The target is a FAS1 domain-containing protein from Sphingobacteriaceae, and the binder is a three-helix miniprotein of 92 residues. The site poses a mixed chemical problem. Greasy side chains, one of them aromatic, sit close to positively charged ones and to a polar loop. A binder must therefore cover nonpolar surface while placing opposite charges and hydrogen-bonding groups nearby. Structures and outcomes alike are computed from modelled interfaces, not measured, so whether any of these designs binds is unknown.

Target sequence: MTGAGFTMLLALFLFAACKKSDNYYYKYTNTTQEYNGTILDYVIQHPASYDSVLVVLDRLPNLKALLNSESDSSTFFAINNRSFELAIKSLNTTRALTKKKPIYLKDVDLLELDSIMSRYVIKGAYNTSDLNGLKEGLKVRSAQYDYEMHIQYNVTDASGFTGGGQQQLIFSDPNNSIFKRYWQSINTTAVNIRTHNGVIHVLASGHDFGFNKFTKKFAH

Starting design: QKKKKKKKKEQLQILELEEKIDKLQEKTNKLVKHFSEEEKKELQEMDEEFWDKFSKGFGGDGLEGLEARLEMQKQFFKKTKKKLKKSKKRKF

A model of the two together, with the target as the first chain:
Amino acid sequence: MTGAGFTMLLALFLFAACKKSDNYYYKYTNTTQEYNGTILDYVIQHPASYDSVLVVLDRLPNLKALLNSESDSSTFFAINNRSFELAIKSLNTTRALTKKKPIYLKDVDLLELDSIMSRYVIKGAYNTSDLNGLKEGLKVRSAQYDYEMHIQYNVTDASGFTGGGQQQLIFSDPNNSIFKRYWQSINTTAVNIRTHNGVIHVLASGHDFGFNKFTKKFAH
Amino acid sequence: QKKKKKKKKEQLQILELEEKIDKLQEKTNKLVKHFSEEEKKELQEMDEEFWDKFSKGFGGDGLEGLEARLEMQKQFFKKTKKKLKKSKKRKF
């Protein structure tokens, strides 16, 4: 419903020539999604979406503690369970080519898993308002290992209204390349979930977990 | 069964080509770190021109397409390396 609901309301507004759509725009731009807990608490409370994140974090106690910290703030790009399913399917399709048995999230090397997962946990709290107006987006650093990541603010169009659609971030792993065609990117489907220790932005469920590194690191 | 075996062989060849391309990309990234910020902008423009020509002329996704992409990656790496040598000579 990222653009469709907005479009229907605008069509009614245009025909009626009224100001009533102002209430919808106010509600749409409102950043009032507040969660009374840490990033980790949010993940725990939503297992239908994030149970696989918990499986990973249970194996990565330093990263788990970071997402539960009250002294440090983070931005977490939350990965839906489907994103892990896609990555595991791709991994095991590749392993089958060399007659290797399937492996799963609990089986993969901890150091490589820690490295990949750390890319989704950014040092500092970044709301969409912190990124609005930055034409080139923002270079950010992962809380562990200081990986360079990139966040681009984007507002989708809605029925010909530039900037009238849903707020969206484009989250990218440049893999140390200045050439954007090599970047691995994914959009968000929800933004600005404020927690006690930071911000959560929800990645699209079609994201293949690991920014093209999951199969490459674990197929061997 | 013969069709399945042939498809599996092709998929392995694709994986091998993709690995070669990735390794060459890593080498190029390491080379790029030696350029100034102004020179990096020039490399970005060179990259856009170089690949725009090839995307318009050849867009296949199979083995033949990957072989062409690997060859183009090699040429881009050579151009980047040559540009770095010229840049270092100008500074001395």
């Amino acid at each position: 419903m990222t653009g469709a609901g907005f479009t229907m309301l605008l069509a009614l507004f245009l025909f009626a020539a009224c100001k009533k759509s102002d209430n919808y725009y106010y509600k749409y731009t409102n950043t009032t999604q507040e969660y009374n807990g840490t990033i980790l608490d949010y993940v725990i409370q939503h297992p239908a979406s994030y149970d696989s994140v918990l499986v990973v974090l249970d194996r990565l106690p330093n990263l788990k503690a970071l997402l539960n910290s009250e002294s440090d703030s983070s931005t977490f790009f939350a990965i839906n369970n489907r994103s892990f399913e896609l990555a595991i399917k791709s991994l095991n399709t590749t392993r089958a080519l060399t007659k290797k048995k399937p492996i799963y999230l609990k089986d993969v090397d901890l150091l490589e898993l820690d490295s990949i997962m750390s890319r989704y946990v950014i040092k500092g709290a970044y709301n969409t308002s912190d990124l609005n107006g930055l034409k080139e987006g923002l270079k950010v650093r992962s809380a562990q290992y200081d990986y360079e990541m990139h966040i681009q603010y984007n507002v989708t169009d809605a029925s010909g209204f530039t900037g009238g659609g849903q707020q969206q971030l484009i989250f990218s792993d440049p893999n140390n390349s200045i050439f954007k065609r090599y970047w691995q990117s994914i959009n968000t489907t929800a933004v600005n979930i404020r927690t006690h220790n930071g911000v959560i932005h929800v990645l699209a469920s079609g994201h293949d977990f690991g920014f093209n590194k999951f199969t490459k690191k674990f197929a061997h | 069964q013969k069709k399945k075996k042939k498809k599996k062989k092709e998929q392995l060849q694709i994986l091998e080509l993709e690995e070669k391309i990735d390794k060459l990309q890593e080498k190029t990234n390491k080379l790029v770190k030696h350029f100034s910020e102004e020179e990096k902008k020039e490399l970005q423009e060179m990259d856009e021109e170089f690949w725009d020509k090839f995307s318009k002329g050849f867009g296949g996704d199979g083995l033949e397409g990957l072989e062409a992409r690997l060859e183009m990656q090699k040429q881009f790496f050579k151009k980047t390396k040559k540009k770095l040598k010229k840049s270092k000579k100008r500074k001395f």

On the target, Leu97 lies in one helix, Ile178 and Phe179 lie in a loop, and Arg181, Tyr182 and Lys216 are also helical. In the starting model, binder helix 1 set Leu12 against Leu97, Asp22 in a salt bridge with Lys216, and Val32 against Ile178 and Phe179. Helix 2 brought Gln44 to Ile178 and Asp47 to Arg181. Helix 3 offered Gln73 to Tyr182 and Phe76 to Phe179. Each candidate below was compared with the running best, which at first was this design.

## Candidate 1: glutamine 44 to phenylalanine

This single mutation in helix 2 was predicted to diminish binding greatly, and the starting design remained the running best. Gln44 had packed against the target's Ile178 and hydrogen-bonded to its backbone. With Phe44 the model found no dependable placement, so there were no new contacts to compare. A likely reason is that the bulky aromatic ring fitted poorly where the slimmer glutamine had lain.

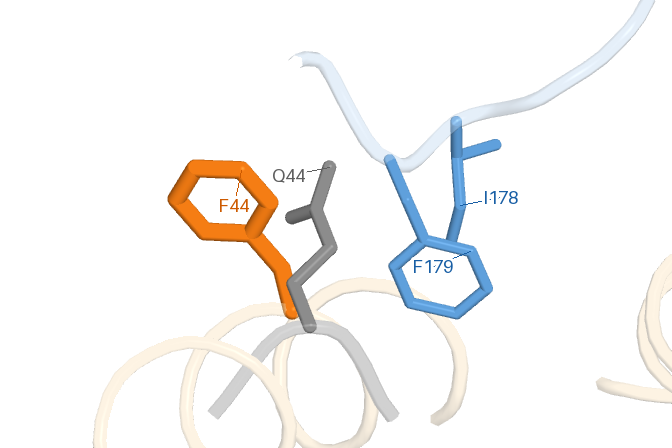
Glutamine 44 to phenylalanine, with the old side chain in gray, the new one in orange, and the target's Ile178 and Phe179 in blue. Each close-up shows one of several predicted models, with close polar atoms joined by dashes; a bond that most other predictions lack is treated as absent in the text.

## Candidate 2: mutations at positions 12, 25, 44 and 73

Leucine 12 to tryptophan, glutamine 25 to phenylalanine, glutamine 44 to tyrosine and glutamine 73 to threonine were made together. The candidate ranked far worse in the prediction, so none was carried forward. Trp12 kept the packing on Leu97 and added a hydrogen bond to its backbone, while Phe25 touched Asn175, Ser177 and Tyr182. However, Tyr44 made only slight contact with the Ile178 loop, and Thr73 lost the hydrogen bond that Gln73 had made to Tyr182. These losses may have outweighed the gains, though no single mutation can be blamed.

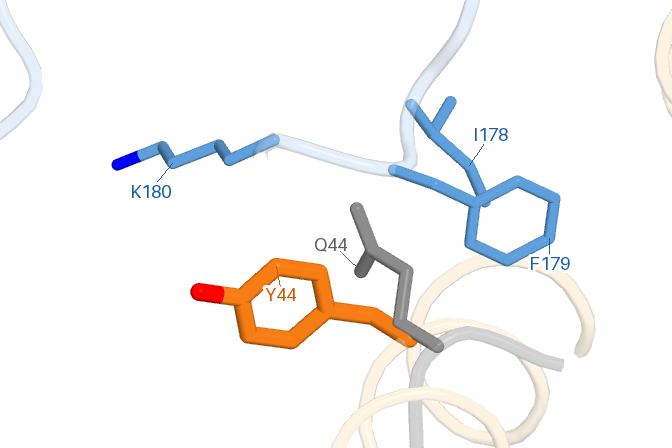
Glutamine 44 to tyrosine, near the target's Ile178, Phe179 and Lys180.

## Candidate 3: mutations at positions 25, 43, 44 and 51

Here glutamine 25 to valine, leucine 43 to tyrosine, glutamine 44 to phenylalanine and tryptophan 51 to methionine were combined. Predicted binding was much weaker, and the starting design still led. Before the change, Gln25 touched Tyr182, Leu43 packed on Phe179 and Trp51 lay against Arg181. The new model was too uncertain to show what replaced those contacts. Phe44 had already fared badly alone, which may account for part of the drop; the other three were not isolated.

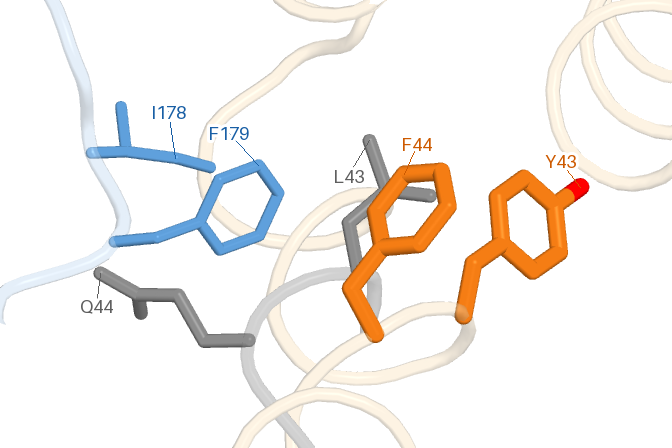
Glutamine 44 to phenylalanine and leucine 43 to tyrosine, laid onto the earlier design's pose beside the target's Ile178 and Phe179.

## Candidate 4: mutations at positions 12, 43, 44 and 76

The set was leucine 12 to phenylalanine, leucine 43 to alanine, glutamine 44 to histidine and phenylalanine 76 to leucine. It came out far behind in the prediction, leaving the running best unchanged. All four original side chains had touched nonpolar target residues: Leu12 on Leu97, Gln44 on Ile178, and Leu43 and Phe76 on Phe179. No reliable arrangement emerged afterwards. Alanine and leucine are smaller than the residues they replaced, so cover over Phe179 may have thinned, but the mutations cannot be separated.

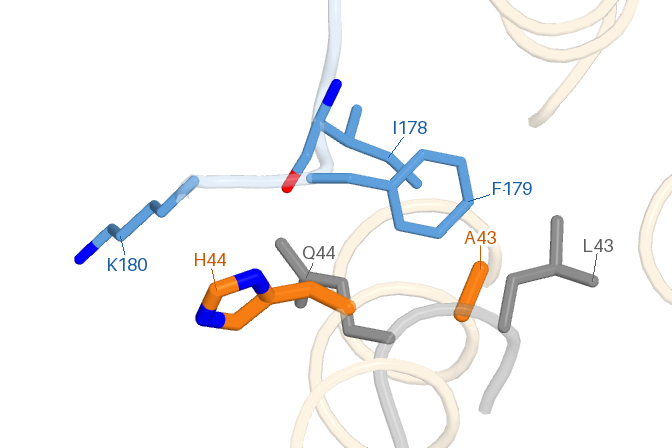
Glutamine 44 to histidine and leucine 43 to alanine, near the target's Ile178, Phe179 and Lys180.

## Candidate 5: valine 32 to phenylalanine

Made alone in helix 1, this mutation caused the modelled interface to deteriorate sharply, and Val32 was retained. Phe32 still packed on Ile178 and Phe179 and even reached Ser177, while the binder's Asn29 gained contact with Asn176. The one recorded loss was Asp47's packing against Arg181. The contacts alone do not explain so large a fall; the ring may simply be too big for a place that suited compact valine.

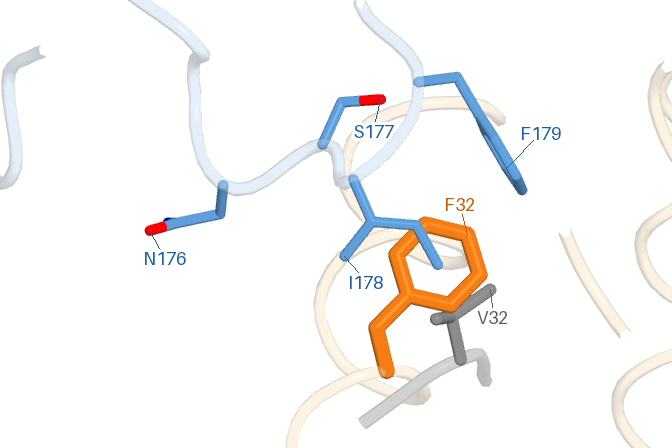
Valine 32 to phenylalanine, beside the target's Asn176, Ser177, Ile178 and Phe179.

## Candidate 6: tryptophan 51 to histidine

This mutation, near the middle of helix 2, ranked better in the prediction and became the new running best. Trp51 had only packed against the target's Arg181. His51 kept that packing and added a hydrogen bond, and the binder's Glu48 formed a salt bridge with the same arginine, though Asp47 lost its packing there. A smaller, more polar ring probably suits the charged arginine better than a large, mostly nonpolar one.

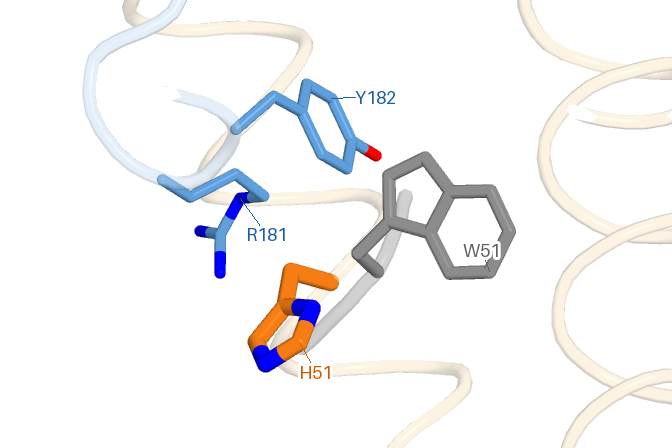
Tryptophan 51 to histidine, near the target's Arg181 and Tyr182.

## Candidate 7: leucine 12 to lysine

Changing this helix 1 residue alone made predicted binding far weaker, so the design with Leu12 and His51 stayed in front. Leu12 had packed against the target's Leu97; Lys12 held no lasting contact with the target. The likely reason is polarity: a charged side chain is a poor partner for a nonpolar leucine.

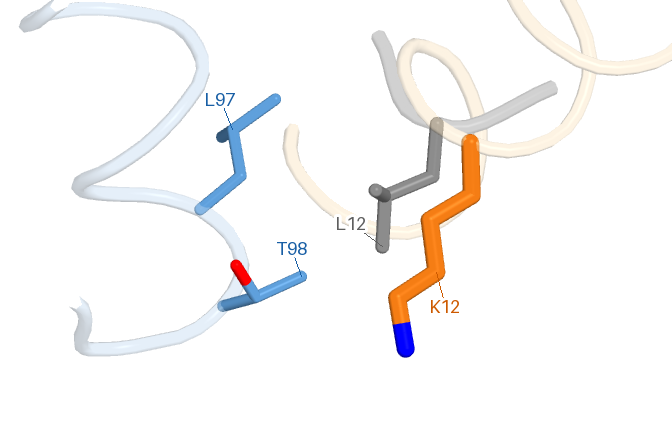
Leucine 12 to lysine, near the target's Leu97 and Thr98.

## Candidate 8: mutations at positions 48, 51, 69 and 76

Glutamate 48 to aspartate, histidine 51 to phenylalanine, arginine 69 to proline and phenylalanine 76 to leucine were introduced together. The candidate ranked worse in the prediction, and the running best stood. Asp48 preserved the salt bridge with Arg181, and Leu76 still packed on Phe179. Phe51 kept its packing on Arg181 but lost the hydrogen bond, as a nonpolar ring would. New contacts from Asp47 and Met72 to Tyr182 did not make up the difference, and the cause cannot be assigned to one mutation.

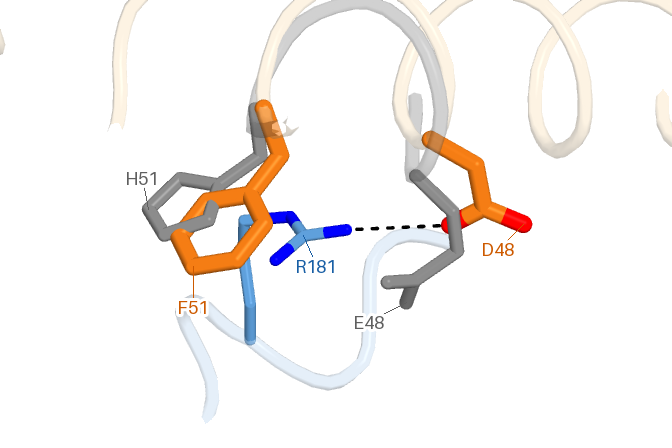
Histidine 51 to phenylalanine and glutamate 48 to aspartate, facing the target's Arg181.

## Candidate 9: mutations at positions 8, 40, 47 and 51

This candidate carried lysine 8 to isoleucine, lysine 40 to arginine, aspartate 47 to tryptophan and histidine 51 to phenylalanine. It came out behind in the prediction and was not kept. Ile8 held its contact with Leu97, and Trp47 still packed on Phe179. Yet Asp47's salt bridge and His51's hydrogen bond, both to Arg181, were gone. Gln25 and Thr28 gained contacts with Phe179 while Val32 and Leu43 lost theirs. Removing polar partners from a charged arginine plausibly hurt, though the four changes remain entangled.

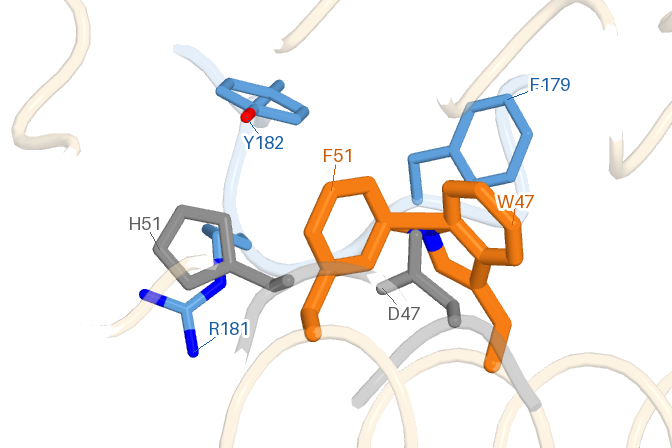
Histidine 51 to phenylalanine and aspartate 47 to tryptophan, near the target's Phe179, Arg181 and Tyr182.

## Candidate 10: phenylalanine 76 to leucine

On its own in helix 3, this mutation was predicted to weaken binding, and Phe76 stayed. Leu76 still packed on the target's Phe179, but Val32 lost its contact with that residue and Glu48 lost its salt bridge with Arg181. Gln73 gained packing on Tyr182. Leucine is smaller and not aromatic, so it may be a less complete partner for Phe179.

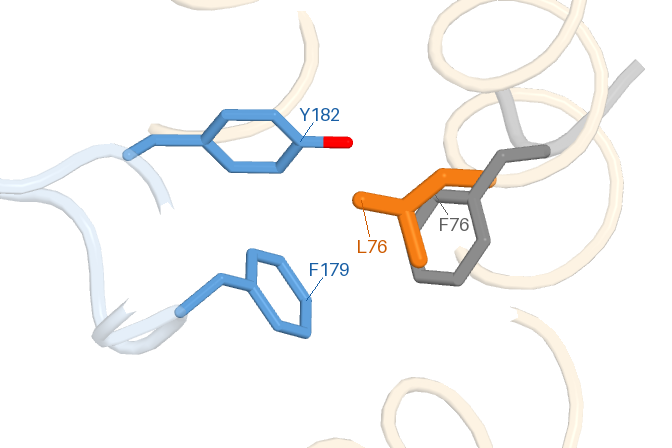
Phenylalanine 76 to leucine, near the target's Phe179 and Tyr182.

## Candidate 11: histidine 51 to aspartate

The prediction put this candidate about level with the running best, which therefore kept His51. Asp51 still packed on the target's Arg181 but made no hydrogen bond, and Glu48's salt bridge to that arginine disappeared. In exchange, Asn29 hydrogen-bonded to Ser177 and touched Tyr182, and Asp47 packed on Arg181. Gains and losses may have roughly cancelled, with negative charge at least compatible with the arginine.

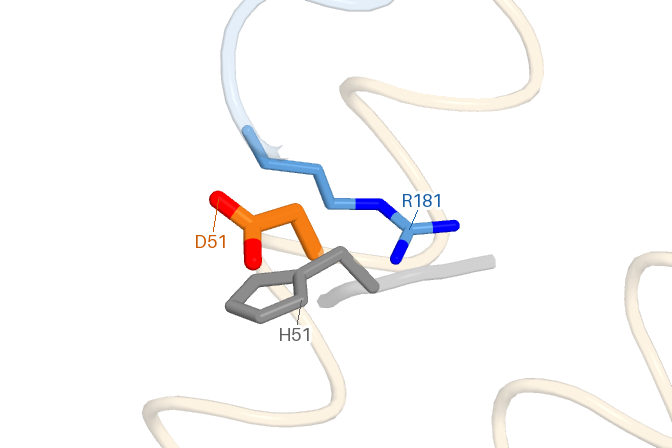
Histidine 51 to aspartate, beside the target's Arg181.

## Candidate 12: mutations at positions 29, 40, 47 and 76

Asparagine 29 to histidine, lysine 40 to isoleucine, aspartate 47 to proline and phenylalanine 76 to methionine were tried as a group. Predicted binding fell a long way, and nothing was carried forward. The binder shifted on the target. Pro47 and Met76 still touched Phe179, but Asp47's salt bridge to Arg181 was lost, as were Val32's contacts with Ile178 and Phe179. New contacts near Asn175 and Lys216 did not compensate. Proline cannot supply the missing charge, although the shift cannot be pinned on it alone.

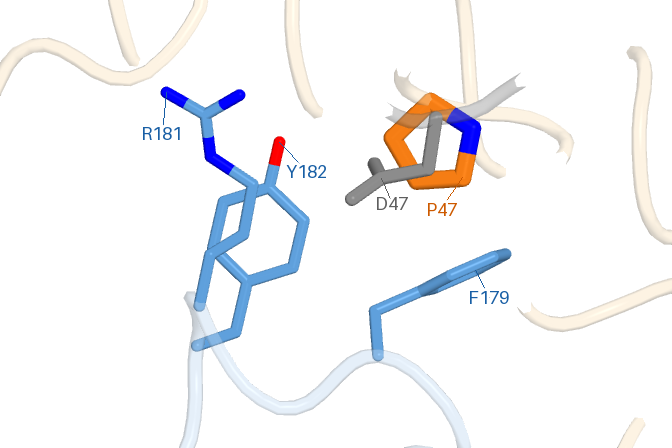
Aspartate 47 to proline, near the target's Phe179, Arg181 and Tyr182.

## Candidate 13: aspartate 47 to glutamate

This mutation in helix 2 was predicted to boost binding, and the running best now carried both Glu47 and His51. Asp47 had packed on Phe179 and formed a salt bridge with Arg181. Glu47 kept both interactions and added packing and a hydrogen bond to Tyr182. The extra length of glutamate, with the same charge, probably let it serve all three target residues.

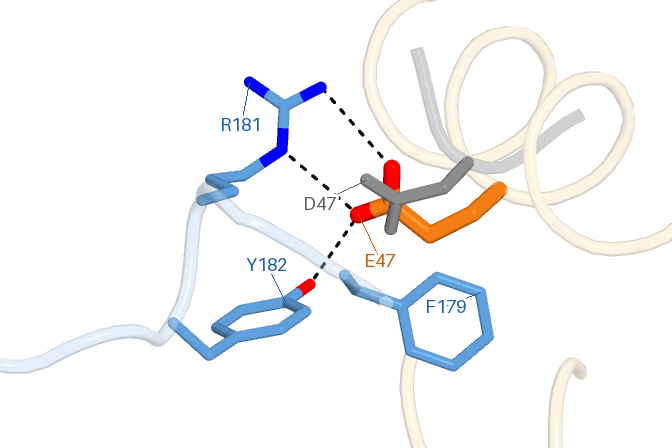
Aspartate 47 to glutamate, among the target's Phe179, Arg181 and Tyr182.

## Candidate 14: phenylalanine 76 to serine

Made alone, this mutation left the modelled interface far worse, and Phe76 was kept again. Ser76 no longer packed on the target's Phe179 and only grazed Tyr182. Val32 and Gln44 also lost their contacts with Phe179, and Glu47 lost its packing on Tyr182. Serine is small and polar, so it probably could not fill the nonpolar role of the aromatic ring.

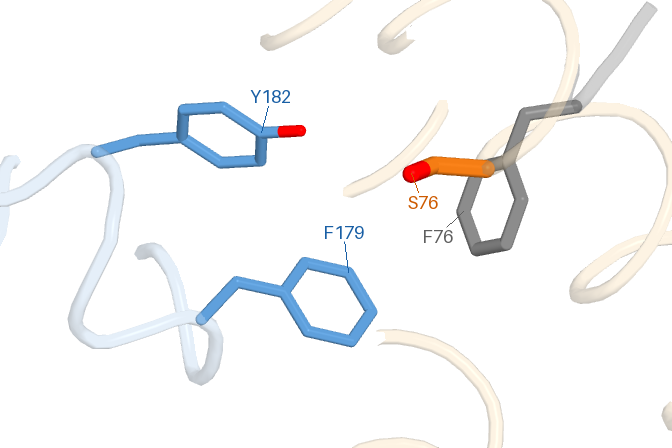
Phenylalanine 76 to serine, near the target's Phe179 and Tyr182.

## Candidate 15: mutations at positions 40, 51, 72 and 73

The changes were lysine 40 to glutamate, histidine 51 to arginine, methionine 72 to lysine and glutamine 73 to serine. The candidate ranked far worse in the prediction, so the running best was untouched. Glu40 still packed on Ile178 and Arg51 on Arg181, but Ser73 lost the hydrogen bond to Tyr182. Glu47 also lost its contacts with Tyr182, and Glu48 its salt bridge. Setting one arginine against another is unfavorable in charge and may have contributed, though it was not tested alone.

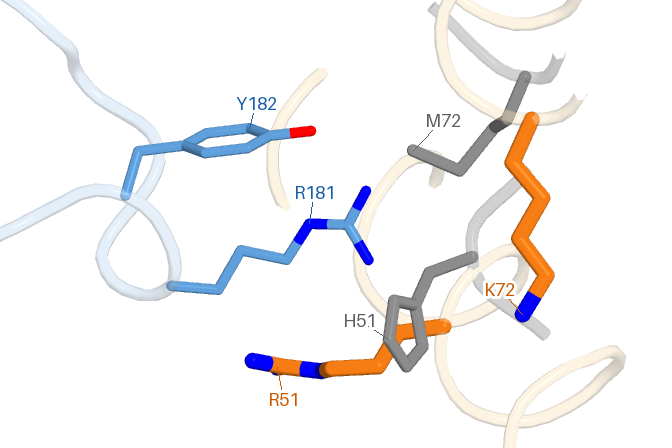
Histidine 51 to arginine and methionine 72 to lysine, near the target's Arg181 and Tyr182.

## Candidate 16: mutations at positions 24, 44, 48 and 53

Leucine 24 to threonine, glutamine 44 to isoleucine, glutamate 48 to aspartate and lysine 53 to arginine were made together. The set came out ahead in the prediction, and all four joined the running best. Ile44 gave up glutamine's hydrogen bond to the backbone of Ile178 but kept the packing on Ile178 and Phe179. Asp48 retained the salt bridge with Arg181. Positions 24 and 53 had no steady target contact before or after. Compact, nonpolar isoleucine suits its neighbors, but its share of the gain is unproven.

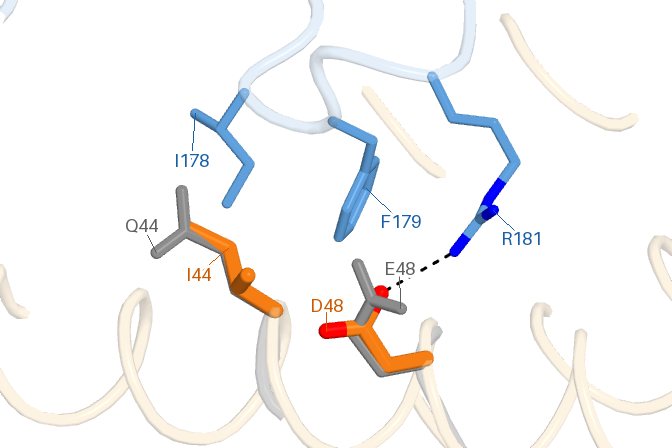
Glutamine 44 to isoleucine and glutamate 48 to aspartate, near the target's Ile178, Phe179 and Arg181.

## Candidate 17: mutations at positions 12, 22, 32 and 47

Leucine 12 to serine, aspartate 22 to glutamine, valine 32 to tyrosine and glutamate 47 to valine were combined. Predicted binding collapsed, and the running best held. The old side chains had supplied packing on Leu97, a salt bridge with Lys216, cover for Ile178 and Phe179, and the contacts of Glu47 with Arg181 and Tyr182. No trustworthy pose replaced them. The set removed two negative charges facing positive target residues, a plausible but unisolated cause.

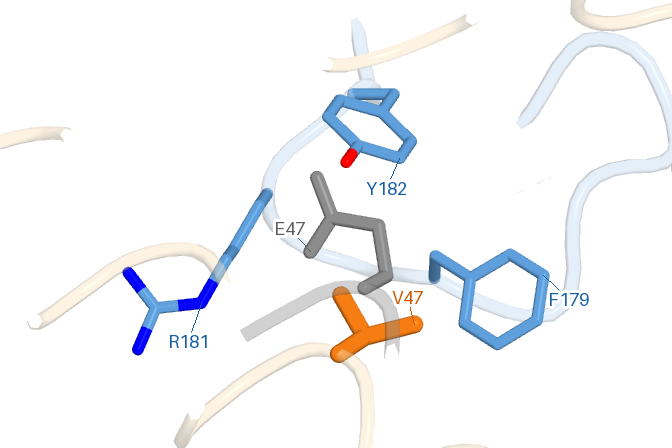
Glutamate 47 to valine, near the target's Phe179, Arg181 and Tyr182.

## Candidate 18: lysine 8 to glutamine

This mutation, near the start of helix 1, left predicted binding essentially unchanged, so Lys8 stayed. Lys8 had made only light contact with Ala96 and Leu97, whereas Gln8 packed on Leu97. That modest gain brought no clear benefit, perhaps because the position sits at the margin of the interface.

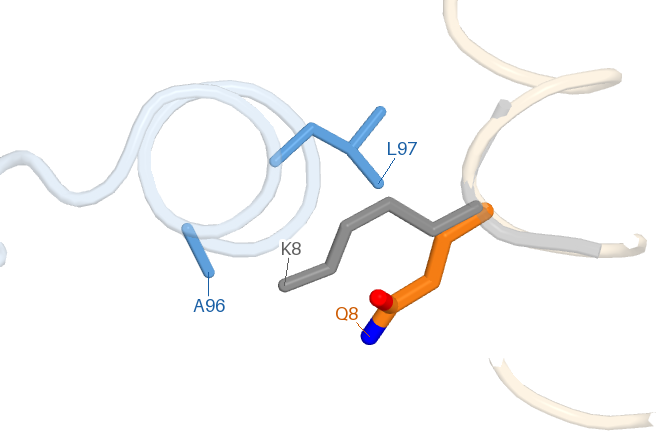
Lysine 8 to glutamine, near the target's Ala96 and Leu97.

## What this target wants from a binder

The overall best was the design from candidate 16, predicted to bind far more strongly than the starting design. It carries Thr24, Ile44, Glu47, Asp48, His51 and Arg53.

Final design: QKKKKKKKKEQLQILELEEKIDKTQEKTNKLVKHFSEEEKKELIEMEDEFHDRFSKGFGGDGLEGLEARLEMQKQFFKKTKKKLKKSKKRKF

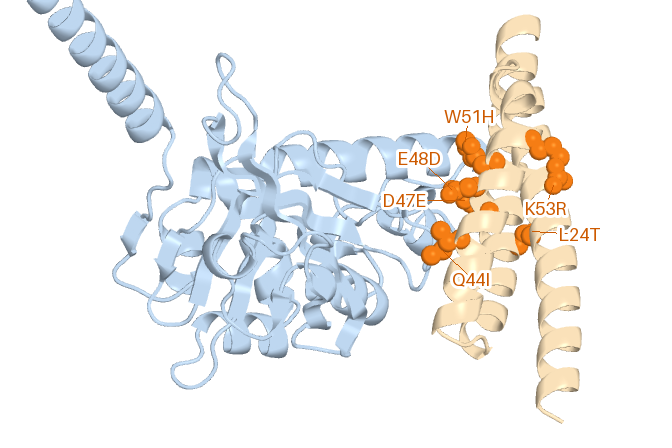
The whole final complex, with the target in pale blue, the binder in pale orange, and the side chains that differ from the start as orange spheres.

The predictions favor a nonpolar core flanked by negative charge. At position 12, leucine against the target's Leu97 was never improved upon; lysine failed alone, and bulkier or polar replacements failed in groups. At position 76, phenylalanine against Phe179 was preferred, with leucine worse and serine much worse. Valine 32 was best left compact, since phenylalanine alone was strongly disfavored.

Position 44, facing Ile178 and Phe179, appears to accept glutamine or isoleucine but not phenylalanine. The case for isoleucine is tentative, because it arrived with three other mutations.

Around Arg181 and Tyr182, the predictions favor glutamate at 47, whose advantage over aspartate was isolated. Acid at 48 kept a salt bridge as either glutamate or aspartate. At 51, histidine surpassed tryptophan and roughly matched aspartate; phenylalanine and arginine appeared only in losing groups. Asp22 opposite Lys216 and Gln73 beside Tyr182 look worth keeping, though neither was tested alone. Position 8 seems tolerant.

What to avoid, then, is charge against Leu97, large rings at 32 or 44, a small polar residue at 76, and the loss of acidic partners for Arg181.